The starting design is a 94-residue minibinder that lays two helices against a bacterial enamine deaminase, RidA. All structures and binding effects described here come from prediction rather than measurement.

Target sequence: MKPESSMSTITRGDPANLANVRRTVYHHYIRVDNPGSLIFLSGQLSRDAEGKLVGPGDMVEQTRQCIRNMRSVLEAAGGTLEDIVSIVVYTTDVRQFKEIVSARTEFFTAKLPTSTIVEVNHLADPGLLIEFQAIAAL

Starting design: GLTHADRLVIGLVATLLNQFRENGGKITEAEAQADVDEIMWWFEDYSDEKFEKAMDKLEEVLDAIAQSPSEDDRRYARLMRRLVRRERRKRRQQ

The predicted pose of the binder on its target:
């Protein structure tokens, strides 16, 4: 008979001695005990299934497309967006922070991930404004 | 259809309502004010006209939750609605 302790447990937390998180966007930490599976996603870009750039010049639409692509990758691997525990965002324009995170709130309304957003000089091709790296646990 | 601001309002309320439910359906007025402050941060840079439209949508969503079969959800929505109206009044006086 297997004990209950062999089940996956996911705890989200925000220590009181640290600056407040943006509570609609992320948590300071996520602890995963006894994960069944870990899914590592390659960076997702604003490209459709045919490889064409979606949303030229449009950070909100490119963010949406990156997230739709993550959803597709997760579905193929047996997960969902709610299984994401860690997101790293690379953008060419960090001053559009509110645009990026506002688009994220359309998709992440429960089980918010950890998050890092940093500015980079360039992404893989001209016209790409944003890239999402993620890890999921289920 | 829904505007970007409408989608943002819906997503923010859904997120905060989920957090309220995960906390056992309990909230103090100070915590509810913190939830309202979180929402207002997203819209603070809107023009007065855009802000009022976003707040109209916000109250519409809260009014719908105030008709929920869940007593806890109704209580949350009514408290949030009262605090949102207070913040709207404060901004109009600026």
């Amino acid at each position: 008979m297997k004990p209950e302790s062999s089940m996956s447990t996911i705890t989200r937390g925000d220590p009181a001695n640290l600056a407040n998180v943006r509570r609609t966007v992320y948590h300071h930490y996520i602890r995963v005990d006894n994960p069944g599976s870990l899914i590592f996603l390659s960076g997702q870009l604003s490209r459709d299934a045919e490889g064409k750039l979606v949303g030229p010049g449009d950070m909100v639409e490119q963010t949406r497309q990156c997230i739709r692509n993550m959803r597709s990758v997760l579905e193929a691997a047996g997960g969902t967006l709610e299984d994401i525990v860690s997101i790293v965002v690379y953008t060419t324009d960090v001053r559009q922070f509110k645009e990026i995170v506002s688009a994220r709130t359309e998709f992440f309304t429960a089980k918010l991930p950890t998050s890092t957003i940093v500015e980079v000089n360039h992404l893989a091709d001209p016209g790409l404004l944003i890239e999402f790296q993620a890890i999921a646990a289920l | 259809g829904l505007t970007h601001a409408d989608r943002l309002v819906i997503g923010l309320v859904a997120t905060l309502l989920n957090q309220f439910r995960e906390n056992g359906g309990k909230i103090t007025e100070a915590e509810a004010q913190a939830d309202v402050d979180e929402i207002m941060w997203w819209f603070e840079d809107y023009s007065d006209e855009k802000f009022e439209k976003a707040m109209d949508k916000l109250e519409e969503v809260l009014d719908a939750i105030a008709q929920s079969p869940s007593e806890d959800d109704r209580r949350y929505a009514r408290l949030m609605r009262r605090l949102v109206r207070r913040e709207r009044r404060k901004r109009r006086q600026q």

The binder's first helix runs from His4, beside target Ser102 and Glu106, through Thr15, against target Thr24 and Thr109, to Gln19, which hydrogen-bonds to target Arg23. On its second helix, Asp35 and Glu38 pair with the target's loop residues Arg23 and Arg22, respectively, while Trp41 and Trp42 rest on the target helix bearing Phe97 and Val101. Just beyond, binder Glu44 and Asp45 form salt bridges with target Lys98. Each candidate makes substitutions in the running best, which at first is this design.

With E38D, affinity for the target is predicted to decrease. Binder Glu38 hydrogen-bonds to the backbone of target Arg23 and Thr24 and to the Thr24 hydroxyl. Aspartate, one methylene shorter, keeps the salt bridge to target Arg22 but loses those bonds and the packing against Thr24, which suggests that charge alone is not enough.

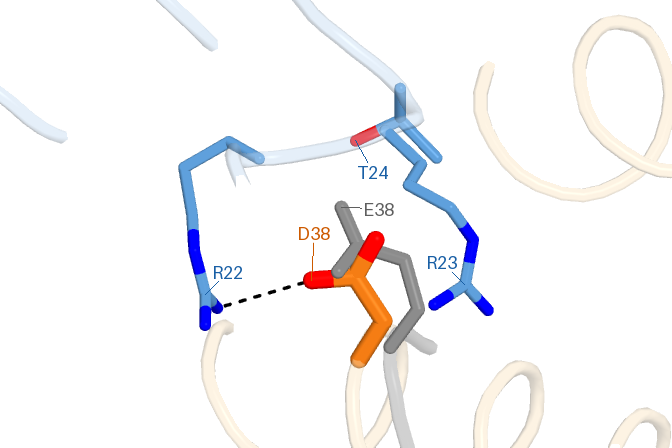
E38D beside target Arg22, Arg23 and Thr24, with the old side chain gray, the new one orange and target residues blue. Dashes in these pictures mark polar contacts in a single prediction; some don't hold up in repeat predictions, and the text doesn't count them.

L16S makes predicted binding weaker. Binder Leu16 lies against target Thr24, whereas the small, polar serine finds no lasting partner. New contacts with target Ala110, Lys111 and Leu112 apparently do not repay the losses here and elsewhere.

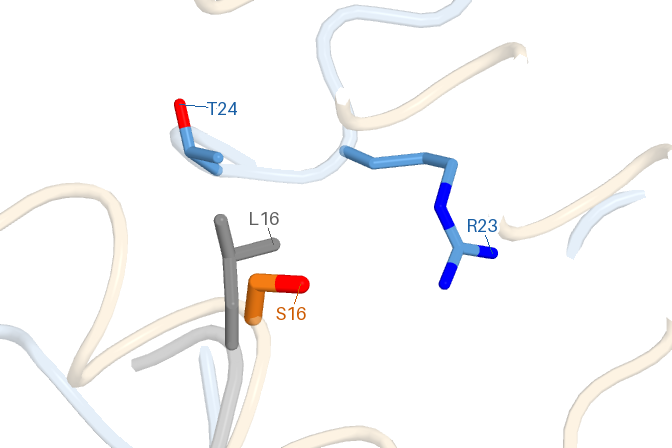
L16S near target Arg23 and Thr24.

Against the running best, the candidate with G11A and L16M loses on computed affinity. Binder Ala11 meets target Thr105 and Met16 still covers target Thr24, but binder Glu38 loses its backbone hydrogen bonds and its packing against Thr24. That disturbance may explain the result, though neither substitution can be singled out.

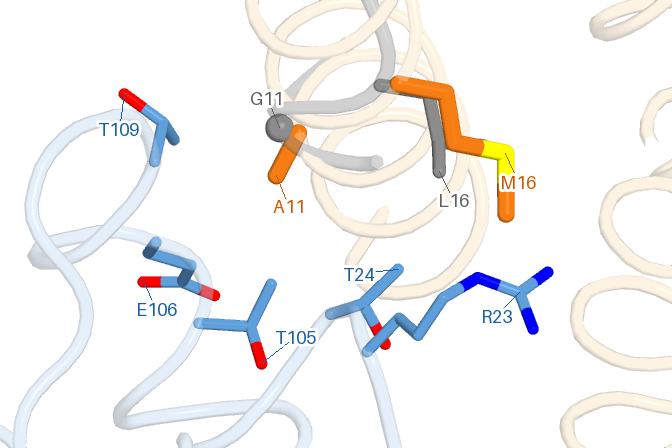
G11A and L16M with target Arg23, Thr24, Thr105, Glu106 and Thr109.

Once G11A and E38D are in the sequence, affinity is expected to be lower. Alanine again touches target Thr105, and this time the aspartate keeps the hydrogen bonds to the target loop, though it still fails to pack against Thr24. Binder Ala14 and Asn18 also let go of target Thr109. Since E38D is unfavorable alone, it could account for the decline.

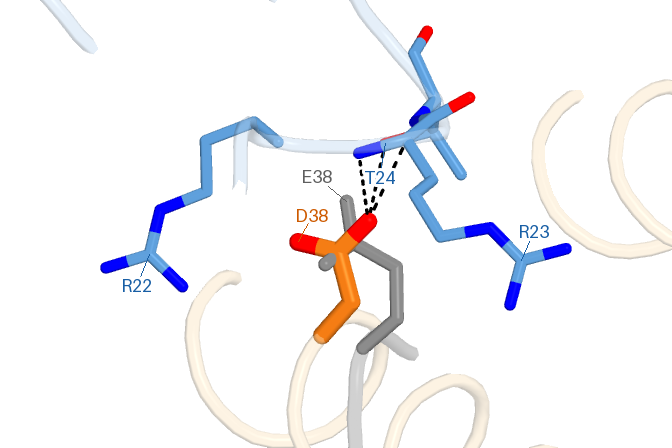
The E38D substitution of this pair, with target Arg22, Arg23 and Thr24.

The G11L candidate is modelled to bind about as tightly as the running best. Where glycine only grazes target Thr105 and Thr109, leucine rests against both, but binder Arg7 and Leu8 lose their packing against target Glu106 and Ser102. The gains and losses may cancel, and the substitution is not kept.

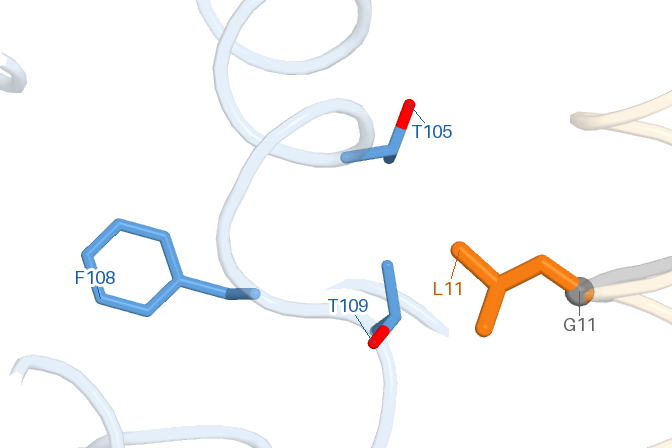
G11L near target Thr105, Phe108 and Thr109, with the old binder laid onto the new pose.

With A34E, predicted affinity stays roughly put. Binder residue 34 hydrogen-bonds to target Arg23 through its backbone in both designs, and the added carboxylate forms no salt bridge. The starting design remains the running best.

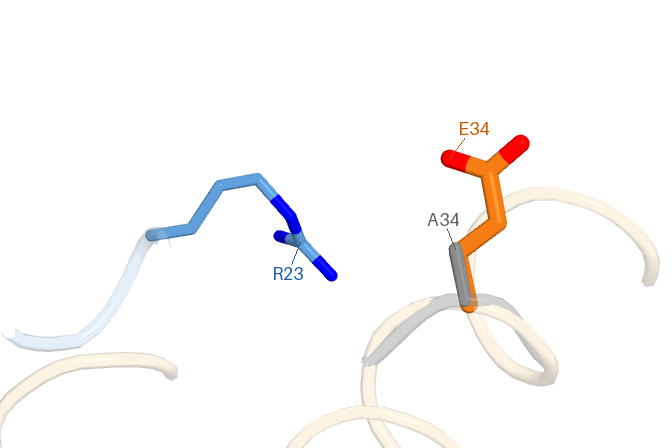
A34E beside target Arg23.

Together, T15Y and D45W make predicted binding much weaker. Beforehand, binder Thr15 fits against target Thr24 and Thr109, and binder Asp45 pairs with target Lys98. The candidate cannot be placed reliably on the target, so there are no new contacts to interpret. Crowding by tyrosine and removal of the salt bridge are both plausible causes.

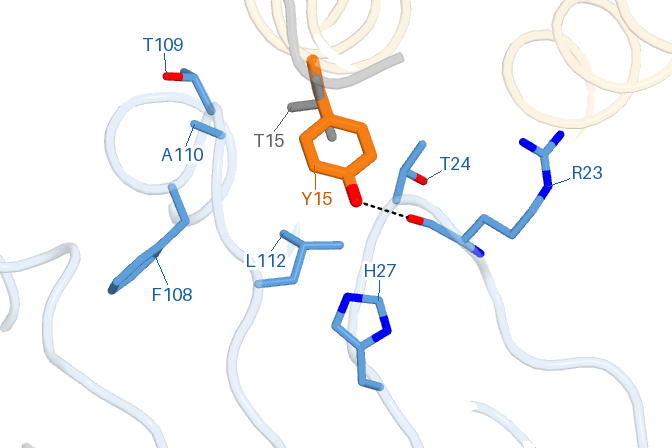
T15Y among target Arg23, Thr24, His27, Phe108, Thr109, Ala110 and Leu112.

Against the running best, the G11R candidate wins on predicted affinity. Arginine hydrogen-bonds to the side chain and backbone of target Thr105 and lies along Thr105 and Glu106. Binder Arg7 and Leu8 give up the same contacts as with G11L, including an uneasy approach of Arg7 to the like-charged target Arg64, so the advantage probably comes from the new polar interactions. G11R is carried forward.

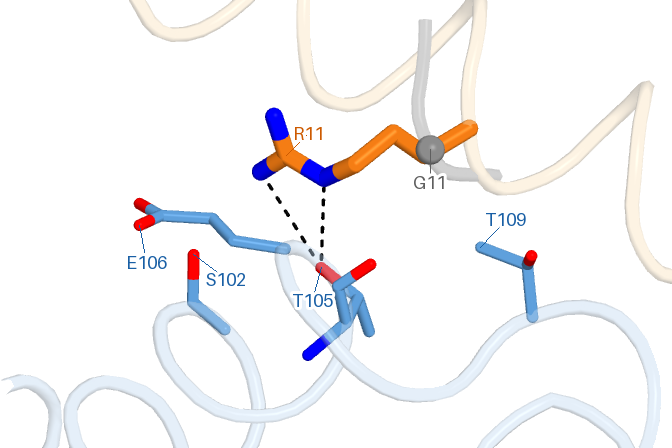
G11R with target Ser102, Thr105, Glu106 and Thr109.

Once A34D and E38L are added, computed affinity is far lower. Binder Asp34 scarcely reaches target Arg23, and the backbone hydrogen bond there is gone. Leucine nestles against the target loop from Val21 to Thr24 but can supply neither the salt bridge nor the hydrogen bonds of glutamate. Losing that network is the likely cost, although the pair leaves each share uncertain.

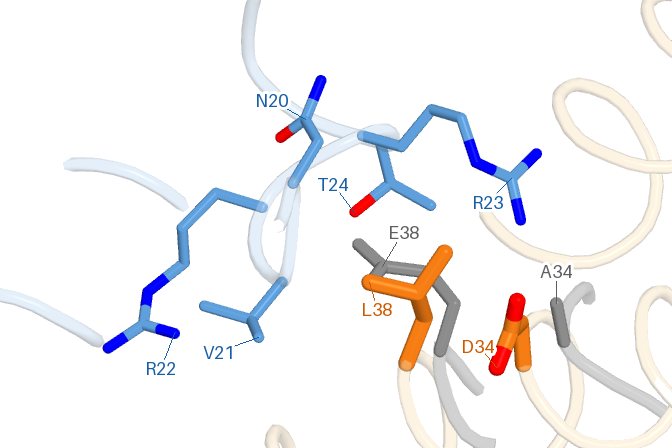
E38L and A34D along the target loop from Asn20 to Thr24.

The T3S candidate is predicted to bind about as tightly as the running best. Neither threonine nor serine at this binder loop position holds a steady contact with the target, and Thr3 stays.

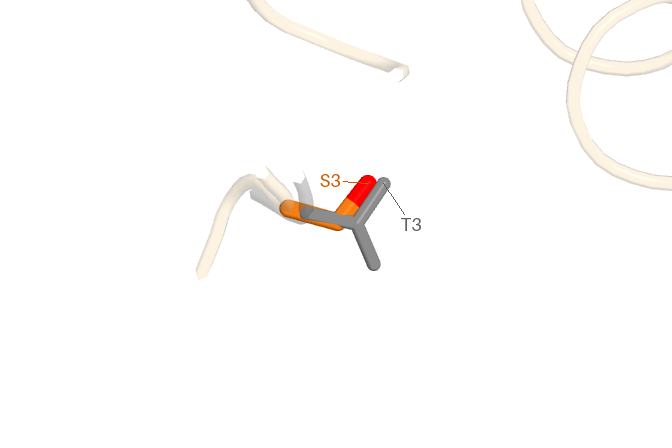
T3S, with no target residue close enough to be drawn.

With T15I, affinity is expected to increase. In the running best, binder Thr15 touches target Thr109 and hydrogen-bonds to its backbone. Isoleucine gives up that bond but spans target Thr24, Thr105 and Thr109. Each threonine carries a methyl group, so this nominally polar patch can plausibly reward a branched hydrocarbon. T15I joins G11R in the running best.

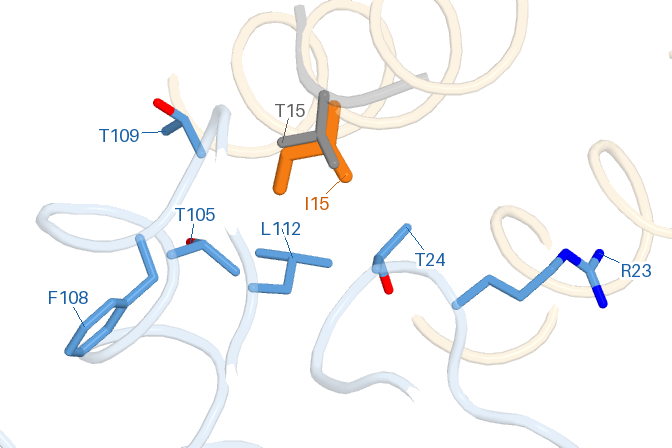
T15I among target Arg23, Thr24, Thr105, Phe108, Thr109 and Leu112.

A14K and A34K together make modelled binding stronger. Binder Ala14 has by now no stable contact, whereas Lys14 reaches target Thr109. Binder Lys34 exchanges a backbone hydrogen bond for packing against target Asn20 and Arg23. Binder Asn18 and Glu22 also gain hydrogen bonds to the backbone of target Thr109 and Lys111. Neither lysine forms a salt bridge, so their length may matter more than their charge. Both are kept, with the credit going to the pair.

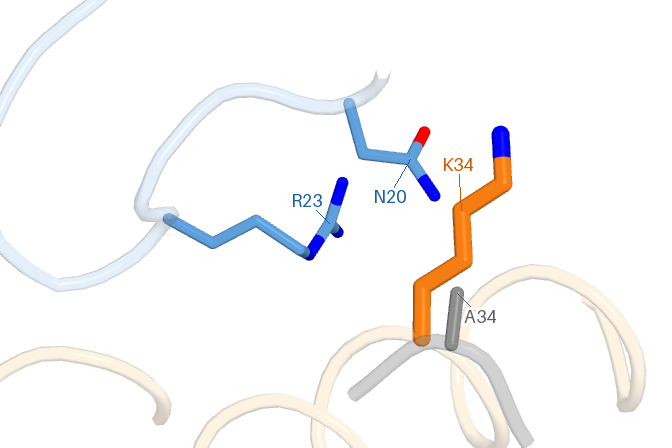
A34K beside target Asn20 and Arg23.

Against the running best, the candidate with the reversions R11G and K34A loses on predicted affinity. Glycine forfeits the hydrogen bond to target Thr105 and the packing against Glu106, while alanine trades packing against target Asn20 and Arg23 for its old backbone bond. The result agrees with the earlier gain from binder Arg11 but does not establish what Lys34 contributes alone.

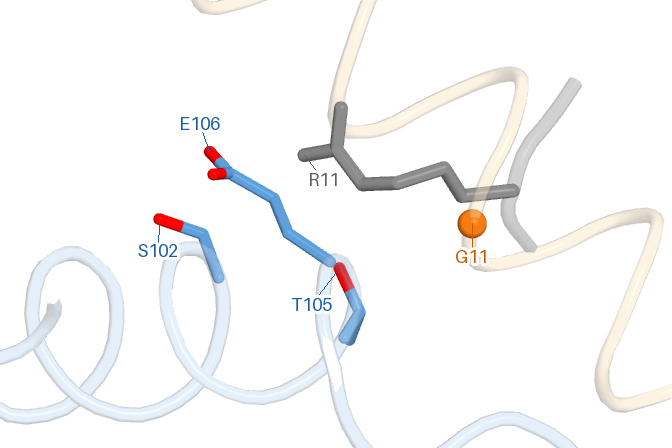
R11G near target Ser102, Thr105 and Glu106.

Once W42Y is in the sequence, computed affinity is essentially unchanged. Like tryptophan, tyrosine hydrogen-bonds to target Thr24 and covers Val101 and Ser102, although its remaining packing shifts from Thr105 to Thr24. Either aromatic side chain with a polar group seems adequate, and binder Trp42 is retained.

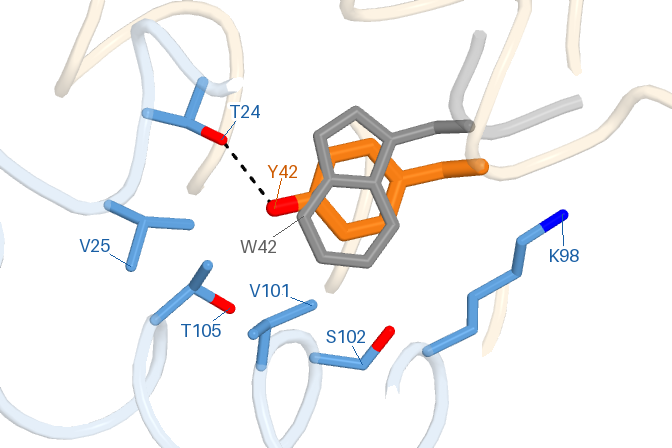
W42Y with target Thr24, Val25, Lys98, Val101, Ser102 and Thr105.

The R11F candidate is predicted to bind far less tightly than the running best. Phenylalanine cannot keep the hydrogen bond to target Thr105 and settles against Thr105, Thr109 and Leu112. Meanwhile binder Ile15 loses both of those threonines, and binder Lys14 loses Thr109. The ring appears to take over surface that its neighbors already use well.

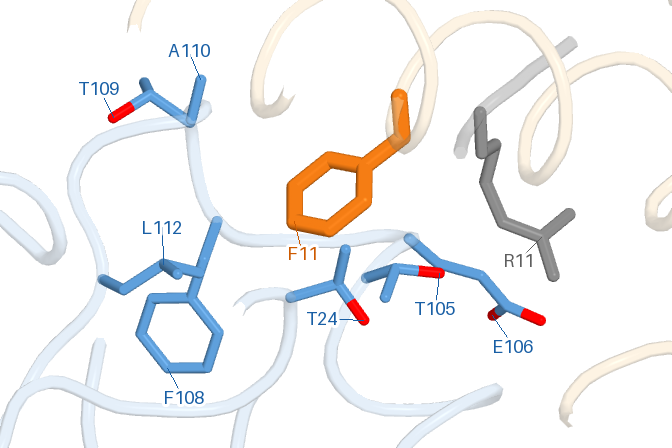
R11F among target residues including Thr105, Glu106, Thr109 and Leu112.

With E38D, now made in the current running best, predicted affinity again decreases. Aspartate preserves the salt bridge and hydrogen bonds but no longer packs against target Arg23 and Thr24. Lost packing against Thr24 is common to every candidate with aspartate here, which points to the value of glutamate's extra methylene.

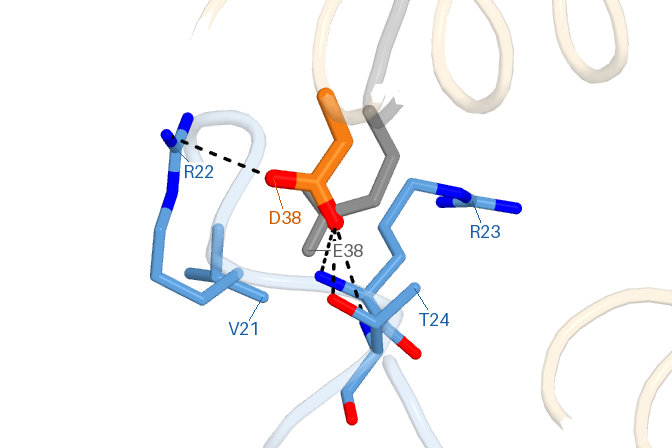
E38D beside target Val21, Arg22, Arg23 and Thr24.

E44S makes no appreciable difference to modelled binding. Serine loses the salt bridge to target Lys98 and only brushes it. Binder Asp45 still pairs with that lysine, perhaps making a second acid dispensable. The running best keeps Glu44.

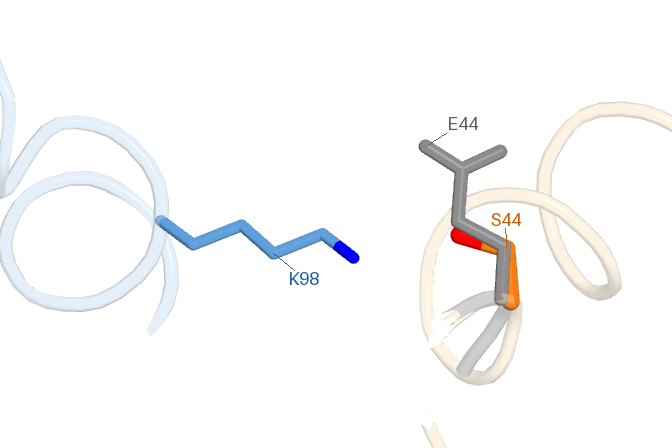
E44S beside target Lys98.

Against the running best, the I15K candidate loses heavily on computed affinity. Lysine hydrogen-bonds to the backbone of target Phe108 and Thr109 but stops packing against Thr109, and binder Lys14 and Asn18 lose their hold on the same loop. Placing a charge in this snug site probably costs more than the new bonds return.

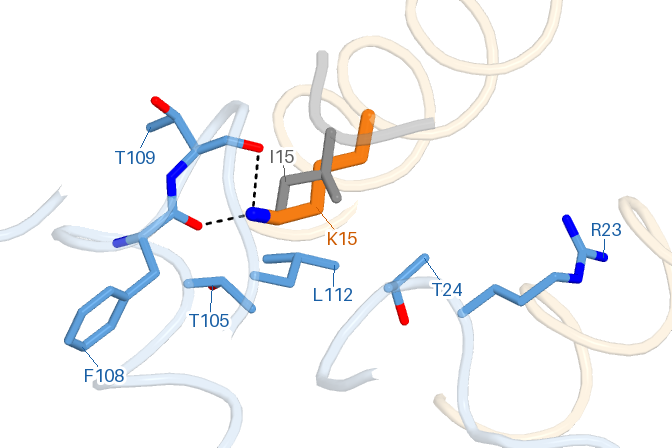
I15K among target Arg23, Thr24, Thr105, Phe108, Thr109 and Leu112.

Once Q19N is in the sequence, affinity is predicted to be higher. The shorter amide keeps the hydrogen bond to the backbone of target Arg23 and drops one to His27, while binder Ile15 gains contact with target Leu112. A closer fit is possible, but the contacts do not fully explain the gain. Q19N is kept.

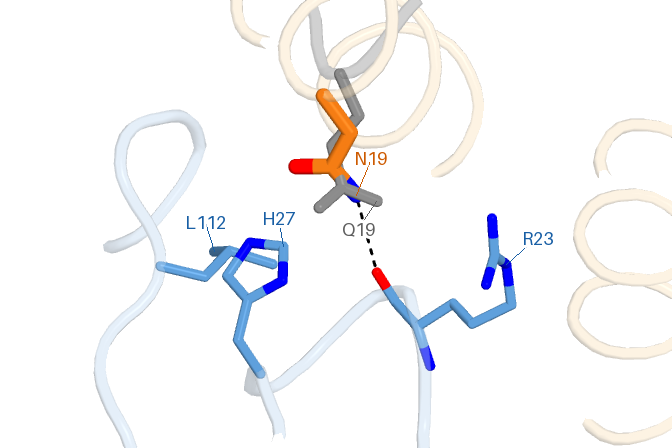
Q19N with target Arg23, His27 and Leu112.

The best design overall carries G11R, A14K, T15I, Q19N and A34K. It is predicted to bind far better than the starting design, through a confidently modelled interface.

Final design: GLTHADRLVIRLVKILLNNFRENGGKITEAEAQKDVDEIMWWFEDYSDEKFEKAMDKLEEVLDAIAQSPSEDDRRYARLMRRLVRRERRKRRQQ

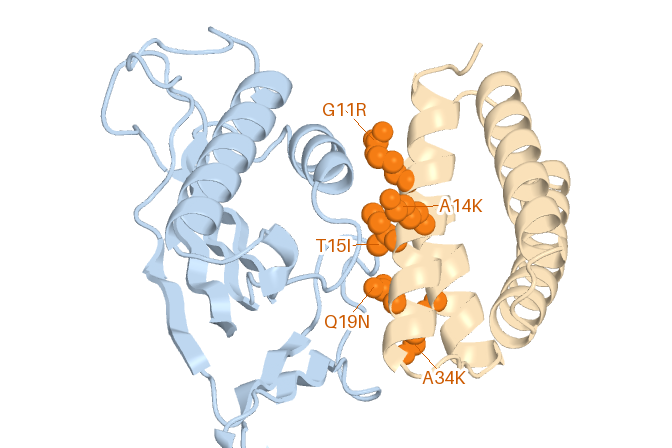
The final complex, with the target pale blue, the binder pale orange and the side chains that differ from the start as orange spheres.

The predictions favor a binder that holds the target's Arg22 to Thr24 loop together with the surface around Thr105 and Thr109. At the loop, they favor glutamate at binder position 38, combining charge, hydrogen bonding and reach, supported by leucine at 16 and the short amide of asparagine at 19. Among the target threonines, they favor a branched hydrophobic side chain at binder position 15 and a long hydrogen-bond donor, arginine, at 11. Lysines at 14 and 34 help as a pair. Position 42 accepts tryptophan or tyrosine, and 44 can do without its charge, while binder Asp35 and Trp41 contact the target but remain untested.

The changes the predictions disfavor are shortening binder Glu38, shrinking Leu16 to serine, and placing lysine at 15 or phenylalanine at 11. Leucine at 38 and tyrosine at 15 are also suspect, though each appears only alongside another substitution. On this target, a new contact seems most useful when it leaves the binder's hold on Thr24 and Thr109 intact.